Scientist: The target is a STAS domain-containing protein from Dokdonia: MALQILECNGTFYITGKINSRTSNSFLTHFTHVLRKHEDEALTINIDKVSEIDRTGVETFKKLHTTATENQKEFSITGYGCKDIYYEFSYHKAA

The starting nanobody, numbered sequentially along its chain, is: DVQLQESGGGLVQAGGSLRLSCAASGSLRDFQTLGWWRQAPGKEREFVARIFSNGKTTLADSVKGRFTISIDSAENTLALQMNRLKPEDTAVYYCFALYLFRYWGQGTQVTVSS

Here is the predicted structure of the unmutated complex.
């Protein structure tokens, strides 16, 4: 149940679900990373994320906005979950 | 989907100028970053320039003072003005758009001779 975050070679790997139960700690963690990190970019890998709901999408949108405010690129990598998220983008992410 | 198409590449003599354009299809309503990368044959893709939705820009050290990135949001196009071109600027130039996921264009060849 706990959100798991591992950093490997500058990329942050997420395991679990990004939903209303986990999104606040997810958001808090990466907002801190964006403000503390000296790198020009934050990369989050979602290969092992099994679910991203509406709250999860809003969390990514907030991180995207925060990265822009700090002049840092924010990108998401990963297979599988990206396809699911992309399929719903016209209905959820706009 | 975001579809991107570069134009304006070609052959130019050293010291010359080129202006690259990147047209986007559909609406780019929520992009955070637009920009350019380049790749010379046999080399890794290299960052060139980016512009954030708040208007701030970042350029690679190798092109500062020579290249300018700009956006025409009314035309939904991105531009890269390249001045004082050098042979080491020879590459395929790719535009990109970033909103959660990165989208790439097909690339346009820039060749700087002499």
């Amino acid at each position: 149940m706990a959100l798991q975050i591992l950093e490997c070679n500058g990329t942050f790997y997420i395991t679990g679900k990004i939903n209303s139960r986990t999104s606040n700690s997810f958001l808090t963690h990466f907002t801190h990373v964006l403000r503390k990190h000296e790198d020009e970019a934050l990369t989050i890998n979602i290969d092992k994320v099994s679910e991203i709901d509406r709250t999860g999408v809003e969390t990514f949108k907030k991180l995207h906005t925060t990265a822009t405010e700090n002049q840092k690129e924010f990108s998401i990598t990963g297979y599988g979950c990206k396809d699911i998220y992309y399929e719903f983008s016209y209905h959820k992410a706009a | 989907d975001v579809q991107l198409q570069e134009s304006g590449g070609g052959l130019v003599q050293a010291g010359g100028s080129l202006r690259l354009s990147c047209a986007a299809s559909g609406s780019l309503r929520d992009f955070q970053t637009l920009g350019w990368w380049r790749q010379a044959p046999g080399k890794e893709r290299e960052f060139v320039a980016r512009i954030f939705s708040n208007g701030k820009t970042t350029l690679a050290d190798s092109v500062k003072g020579r290249f300018t990135i700009s956006i025409d949001s009314a035309e939904n196009t991105l531009a890269l003005q390249m001045n004082r071109l050098k042979p080491e600027d020879t590459a395929v130039y790719y535009c990109f758009a970033l909103y959660l996921f990165r989208y790439w264009g097909q690339g346009t060849q820039v060749t700087v001779s002499s």

Colleague: Every structure and outcome here is computed by a model, and none is measured.

Scientist: What does the first round, F101I in the binder's CDR3, do?

Colleague: Predicted binding is improved. F101 rests against the target's I76, K82 and Y85, while isoleucine meets Y85 and F88. Binder residues D30 and F31 also pick up target Y90. A smaller aliphatic side chain may settle better against this helix. The design with F101I becomes the template for further replacements.

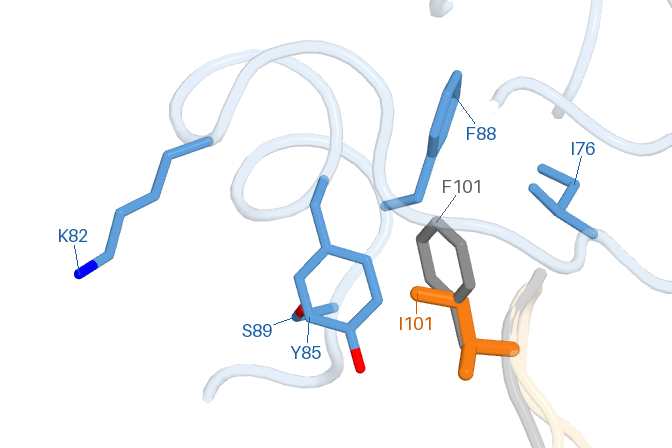
F101I, with the old side chain gray, the new one orange, and target I76, K82, Y85 and F88 blue. Only one of the repeated predictions is pictured each time, with dashes for its possible hydrogen bonds; the description keeps to bonds found in a majority of the models.

Scientist: And F96Y, also in CDR3?

Colleague: Predicted binding is essentially unchanged, so F96 stays. Phenylalanine only grazes target E73, whereas tyrosine lies against it and forms a hydrogen bond. That bond may merely repay the cost of taking polar groups out of water.

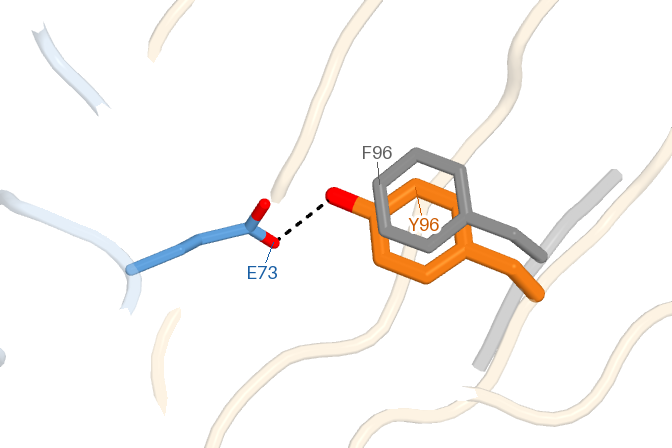
F96Y beside target E73.

Scientist: What about S53G in CDR2?

Colleague: Predicted affinity holds about level. Serine makes marginal contact with target T68 and glycine has no lasting partner, so this side chain seems to contribute little. The template keeps S53.

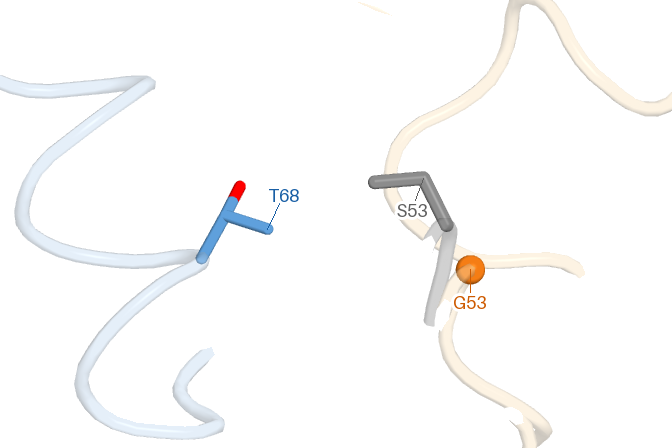
S53G beside target T68.

Scientist: How does L100N in CDR3 fare?

Colleague: Predicted binding is much weaker, and L100 stays. Leucine sits against target H64 and F88 while its backbone hydrogen-bonds to that of target I76. With asparagine, the binder cannot be placed reliably, probably because a polar amide suits this largely nonpolar spot poorly.

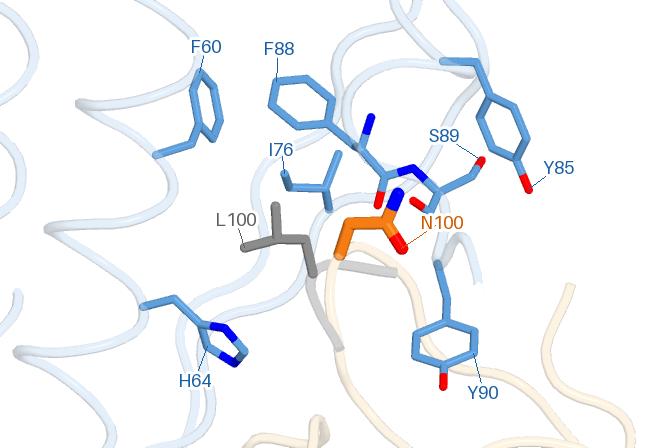
L100N laid onto the earlier design's pose, near target H64, I76 and F88.

Scientist: What happens with S27F in CDR1?

Colleague: The modelled interface improves. Serine hardly reaches target Y90, while phenylalanine leans on target Y85, plausibly a useful aromatic pairing. The binder also shifts: its D30 and F31 leave Y90, and its D30, Q32 and Y99 gain target K92, E73 and F88, respectively. The benefit may therefore be spread out. S27F joins the template.

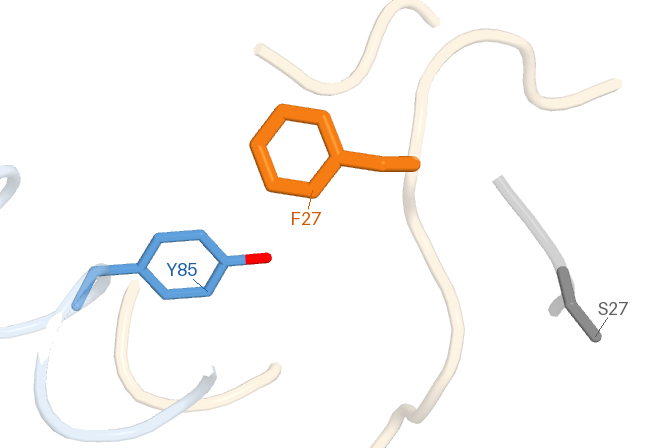
S27F near target Y85, with the old binder laid onto the new pose.

Scientist: And I101R, back in CDR3?

Colleague: Predicted affinity decreases sharply. Isoleucine nestles against target C81, K82 and Y85, but the arginine variant has no dependable binding arrangement. A long, charged side chain seems ill suited to this patch, perhaps partly because K82 is also positive. I101 remains.

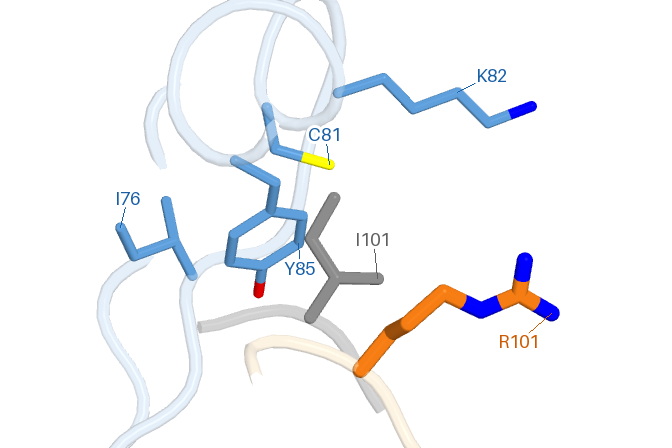
I101R among target I76, C81, K82 and Y85.

Scientist: What does the neighbouring replacement R102G do?

Colleague: Predicted binding is greatly reduced, so R102 is retained. Arginine forms a salt bridge with target E73, and with glycine the binder's placement becomes uncertain. Losing the charge pair is a likely cause, though glycine may also loosen the loop.

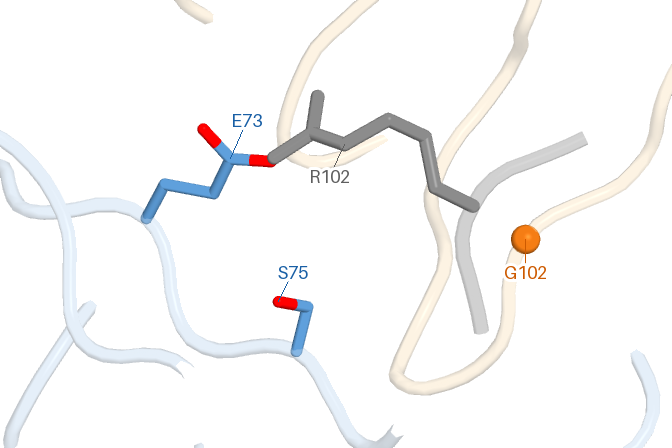
R102G beside target E73 and S75.

Scientist: How about F31K in CDR1?

Colleague: Predicted affinity increases, and F31K enters the template. F31 has no persistent target contact by this stage, whereas K31 hydrogen-bonds through its backbone to target H64. Binder F52 gains target T68, while binder F27, D30 and Q32 lose their packing against Y85, K92 and H64, respectively. Since the new bond uses the backbone, the gain may reflect loop positioning more than charge.

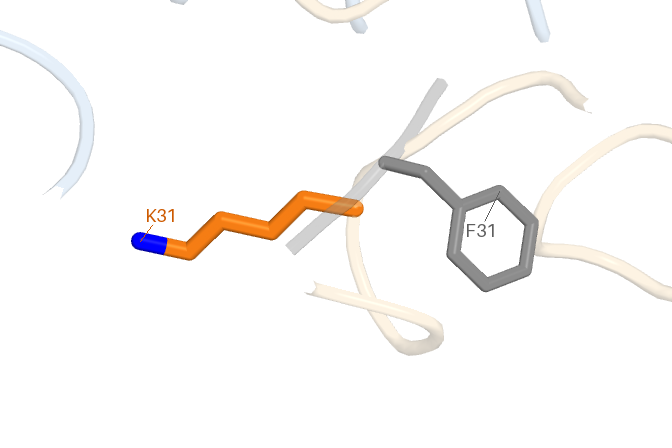
F31K, with the old binder laid onto the new pose and no target residue close enough to draw.

Scientist: What comes of F52L in CDR2?

Colleague: It underperforms in silico. Phenylalanine spans target T68, Q71 and K72, but leucine misses T68. The binder moves and gains hydrogen bonds from its R50 and N54 to the target backbone, apparently without compensating. The broad ring probably covers this helix end better, and F52 stays.

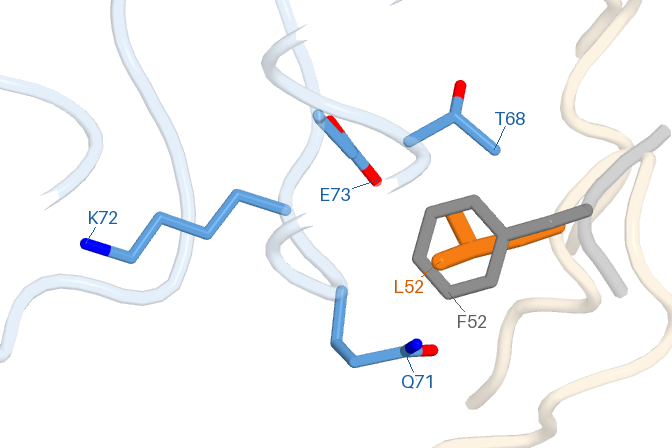
F52L near target T68, Q71, K72 and E73.

Scientist: And L100Y in CDR3?

Colleague: Predicted binding is weaker, so the template keeps leucine. Both residues touch target F60, H64, F74, I76 and F88 and hold the backbone bond to I76. However, binder K31 loses its bond to H64, and binder F52 loses target T68. The larger ring may nudge the other loops away.

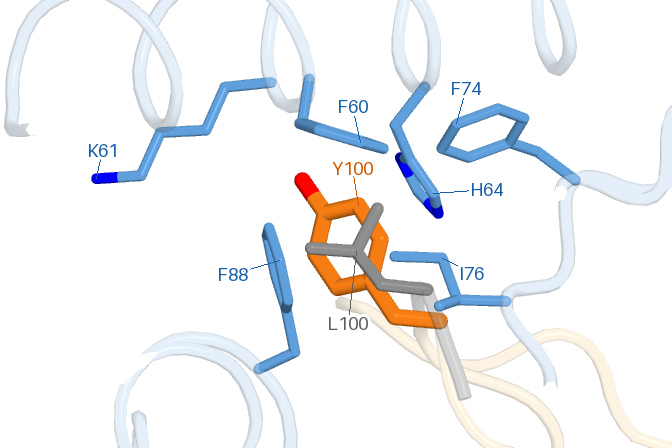
L100Y among target F60, H64, F74, I76 and F88.

Scientist: What does the round with N54T in CDR2 show?

Colleague: The modelled interface is about as good as before. Asparagine rests on target T68, which threonine only brushes, suggesting that this contact matters little. N54 stays.

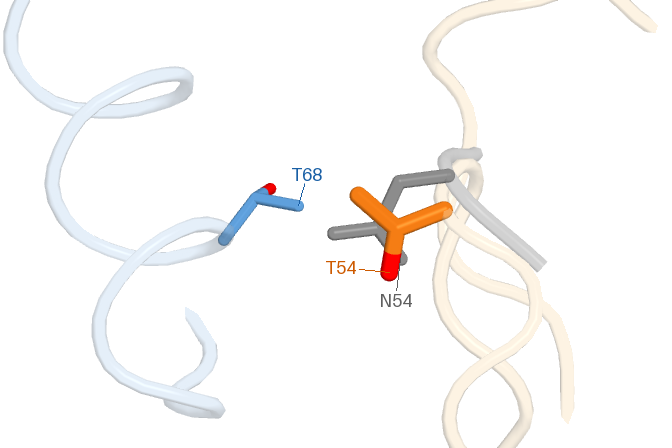
N54T beside target T68.

Scientist: How does T33Y in CDR1 turn out?

Colleague: The modelled interface deteriorates badly. Threonine lies just at the edge of contact with target H64, T68 and E73, and the tyrosine variant finds no convincing fit. There is probably too little room for a ring, so T33 is kept.

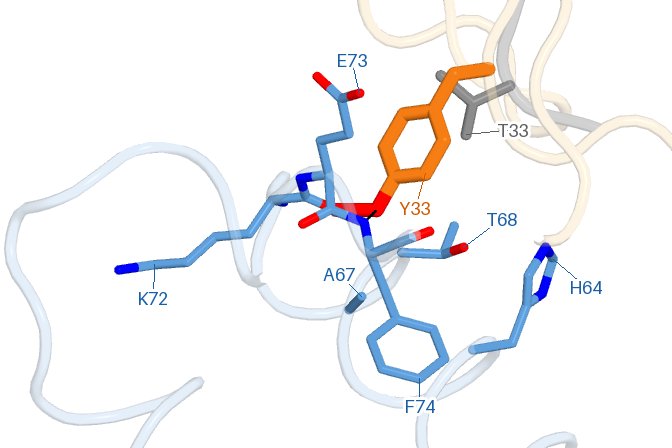
T33Y near target H64, A67, T68 and E73.

Scientist: What about L100N on the current template?

Colleague: Predicted binding is again far weaker. Leucine now fills a pocket of target F60, H64, F74, I76 and F88, while asparagine leaves the binder without a trustworthy placement. This supports a need for nonpolar packing here, and L100 remains.

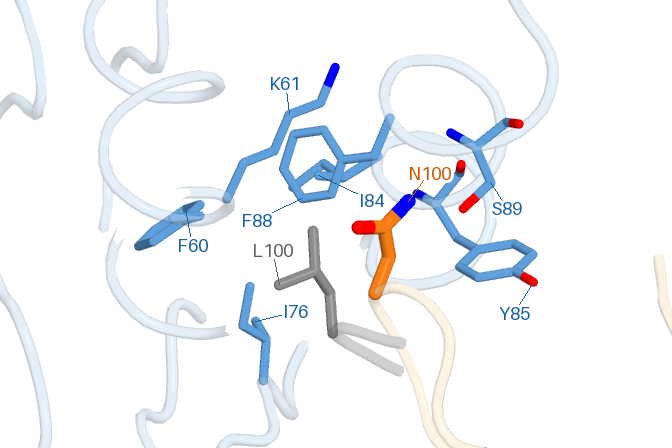
L100N laid onto the earlier design's pose, near target F60, I76, Y85 and F88.

Scientist: And Y99R, next to it in CDR3?

Colleague: Predicted affinity decreases steeply, so Y99 stays. Tyrosine lies against target H64, Y85 and F88. Arginine keeps only F88, and binder F52 loses target T68. A flexible, charged chain seems a poor substitute for a ring among these aromatic residues.

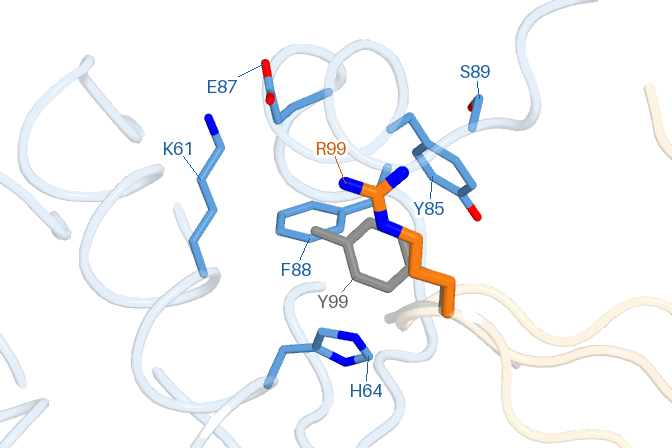
Y99R near target H64, Y85 and F88.

Scientist: What does Y99L do at the same position?

Colleague: Predicted binding is reduced, though less than with arginine. Leucine keeps target H64, Y85 and F88, and binder D1 gains a salt bridge to target K82, but binder L100 loses target F60. Nonpolar character appears to replace only part of what the flat ring offers. The template retains Y99.

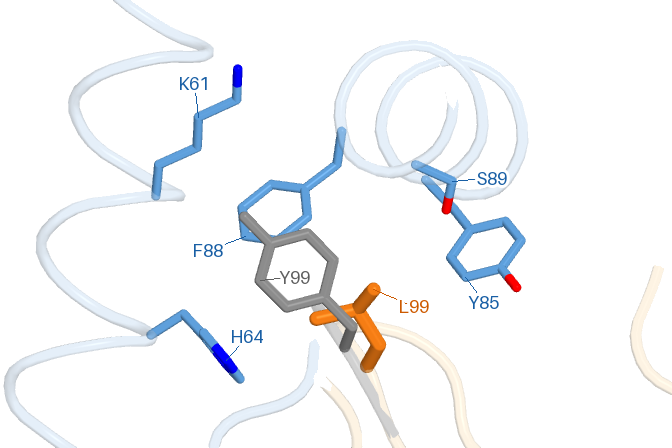
Y99L near target H64, Y85 and F88.

Scientist: How about I101L in CDR3?

Colleague: Predicted affinity is about the same. Isoleucine contacts target C81, K82 and Y85, while leucine contacts Y85 and F88. Either aliphatic shape seems acceptable along this helix, and I101 stays.

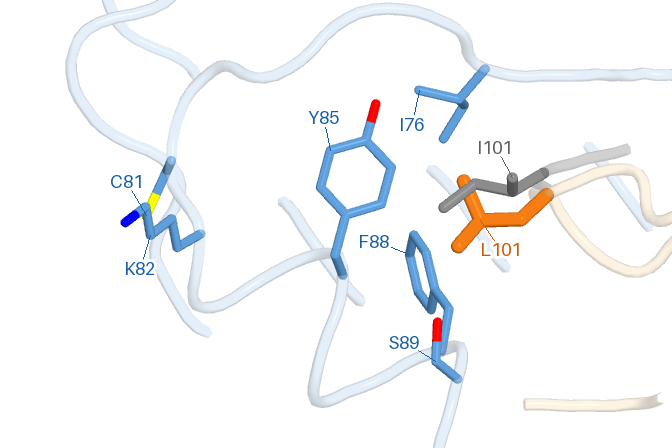
I101L among target C81, K82, Y85 and F88.

Scientist: And L100F in the same loop?

Colleague: It underperforms the template in silico and is set aside. Phenylalanine keeps leucine's pocket partners and backbone bond, but binder F52 loses target T68 and binder I101 loses target C81. As with tyrosine, extra bulk may disturb the fit elsewhere.

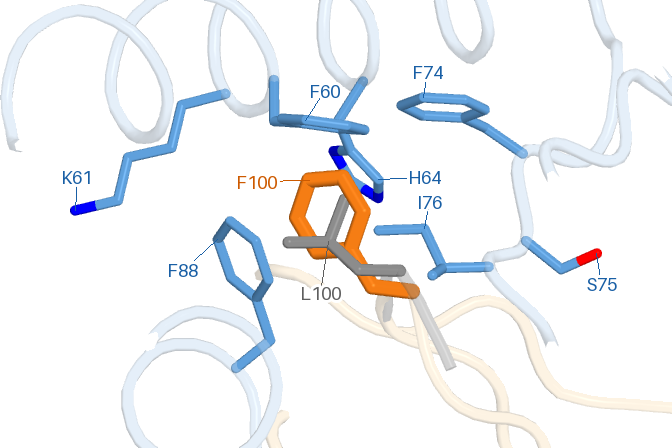
L100F among target F60, H64, F74, I76 and F88.

Scientist: Which design is best overall?

Colleague: The one carrying S27F, F31K and F101I, whose predicted binding is much stronger than the starting nanobody's, with a confidently modelled interface. Its sequence is: DVQLQESGGGLVQAGGSLRLSCAASGFLRDKQTLGWWRQAPGKEREFVARIFSNGKTTLADSVKGRFTISIDSAENTLALQMNRLKPEDTAVYYCFALYLIRYWGQGTQVTVSS

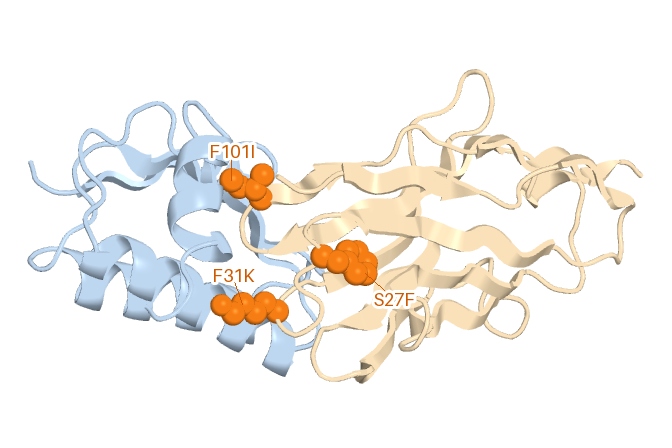
The whole final complex, with the target pale blue, the binder pale orange and the side chains that differ from the start as orange spheres.

Scientist: So what does this target want from a binder?

Colleague: The predictions favor an interface carried by the binder's CDR3. Tyrosine at 99 lies against target H64, Y85 and F88. Leucine at 100 fills the neighbouring nonpolar pocket and pairs its backbone with target I76. Isoleucine or leucine at 101 meets the helix around target Y85, and arginine at 102 pairs with target E73.

In the binder's other loops, they favor phenylalanine at 52, across target T68, Q71 and K72, and lysine over phenylalanine at 31. Phenylalanine at 27 helps when introduced, although its contact does not persist. Binder R50 forms salt bridges with target E40 and E73, but no replacement tests its importance.

The predictions argue against asparagine or an aromatic ring at binder position 100, arginine at 99 or 101, leucine at 52 or 99, glycine at 102, and a bulky ring at 33. The modest replacements at 53, 54 and 96 make little difference to predicted binding, even when they add a hydrogen bond.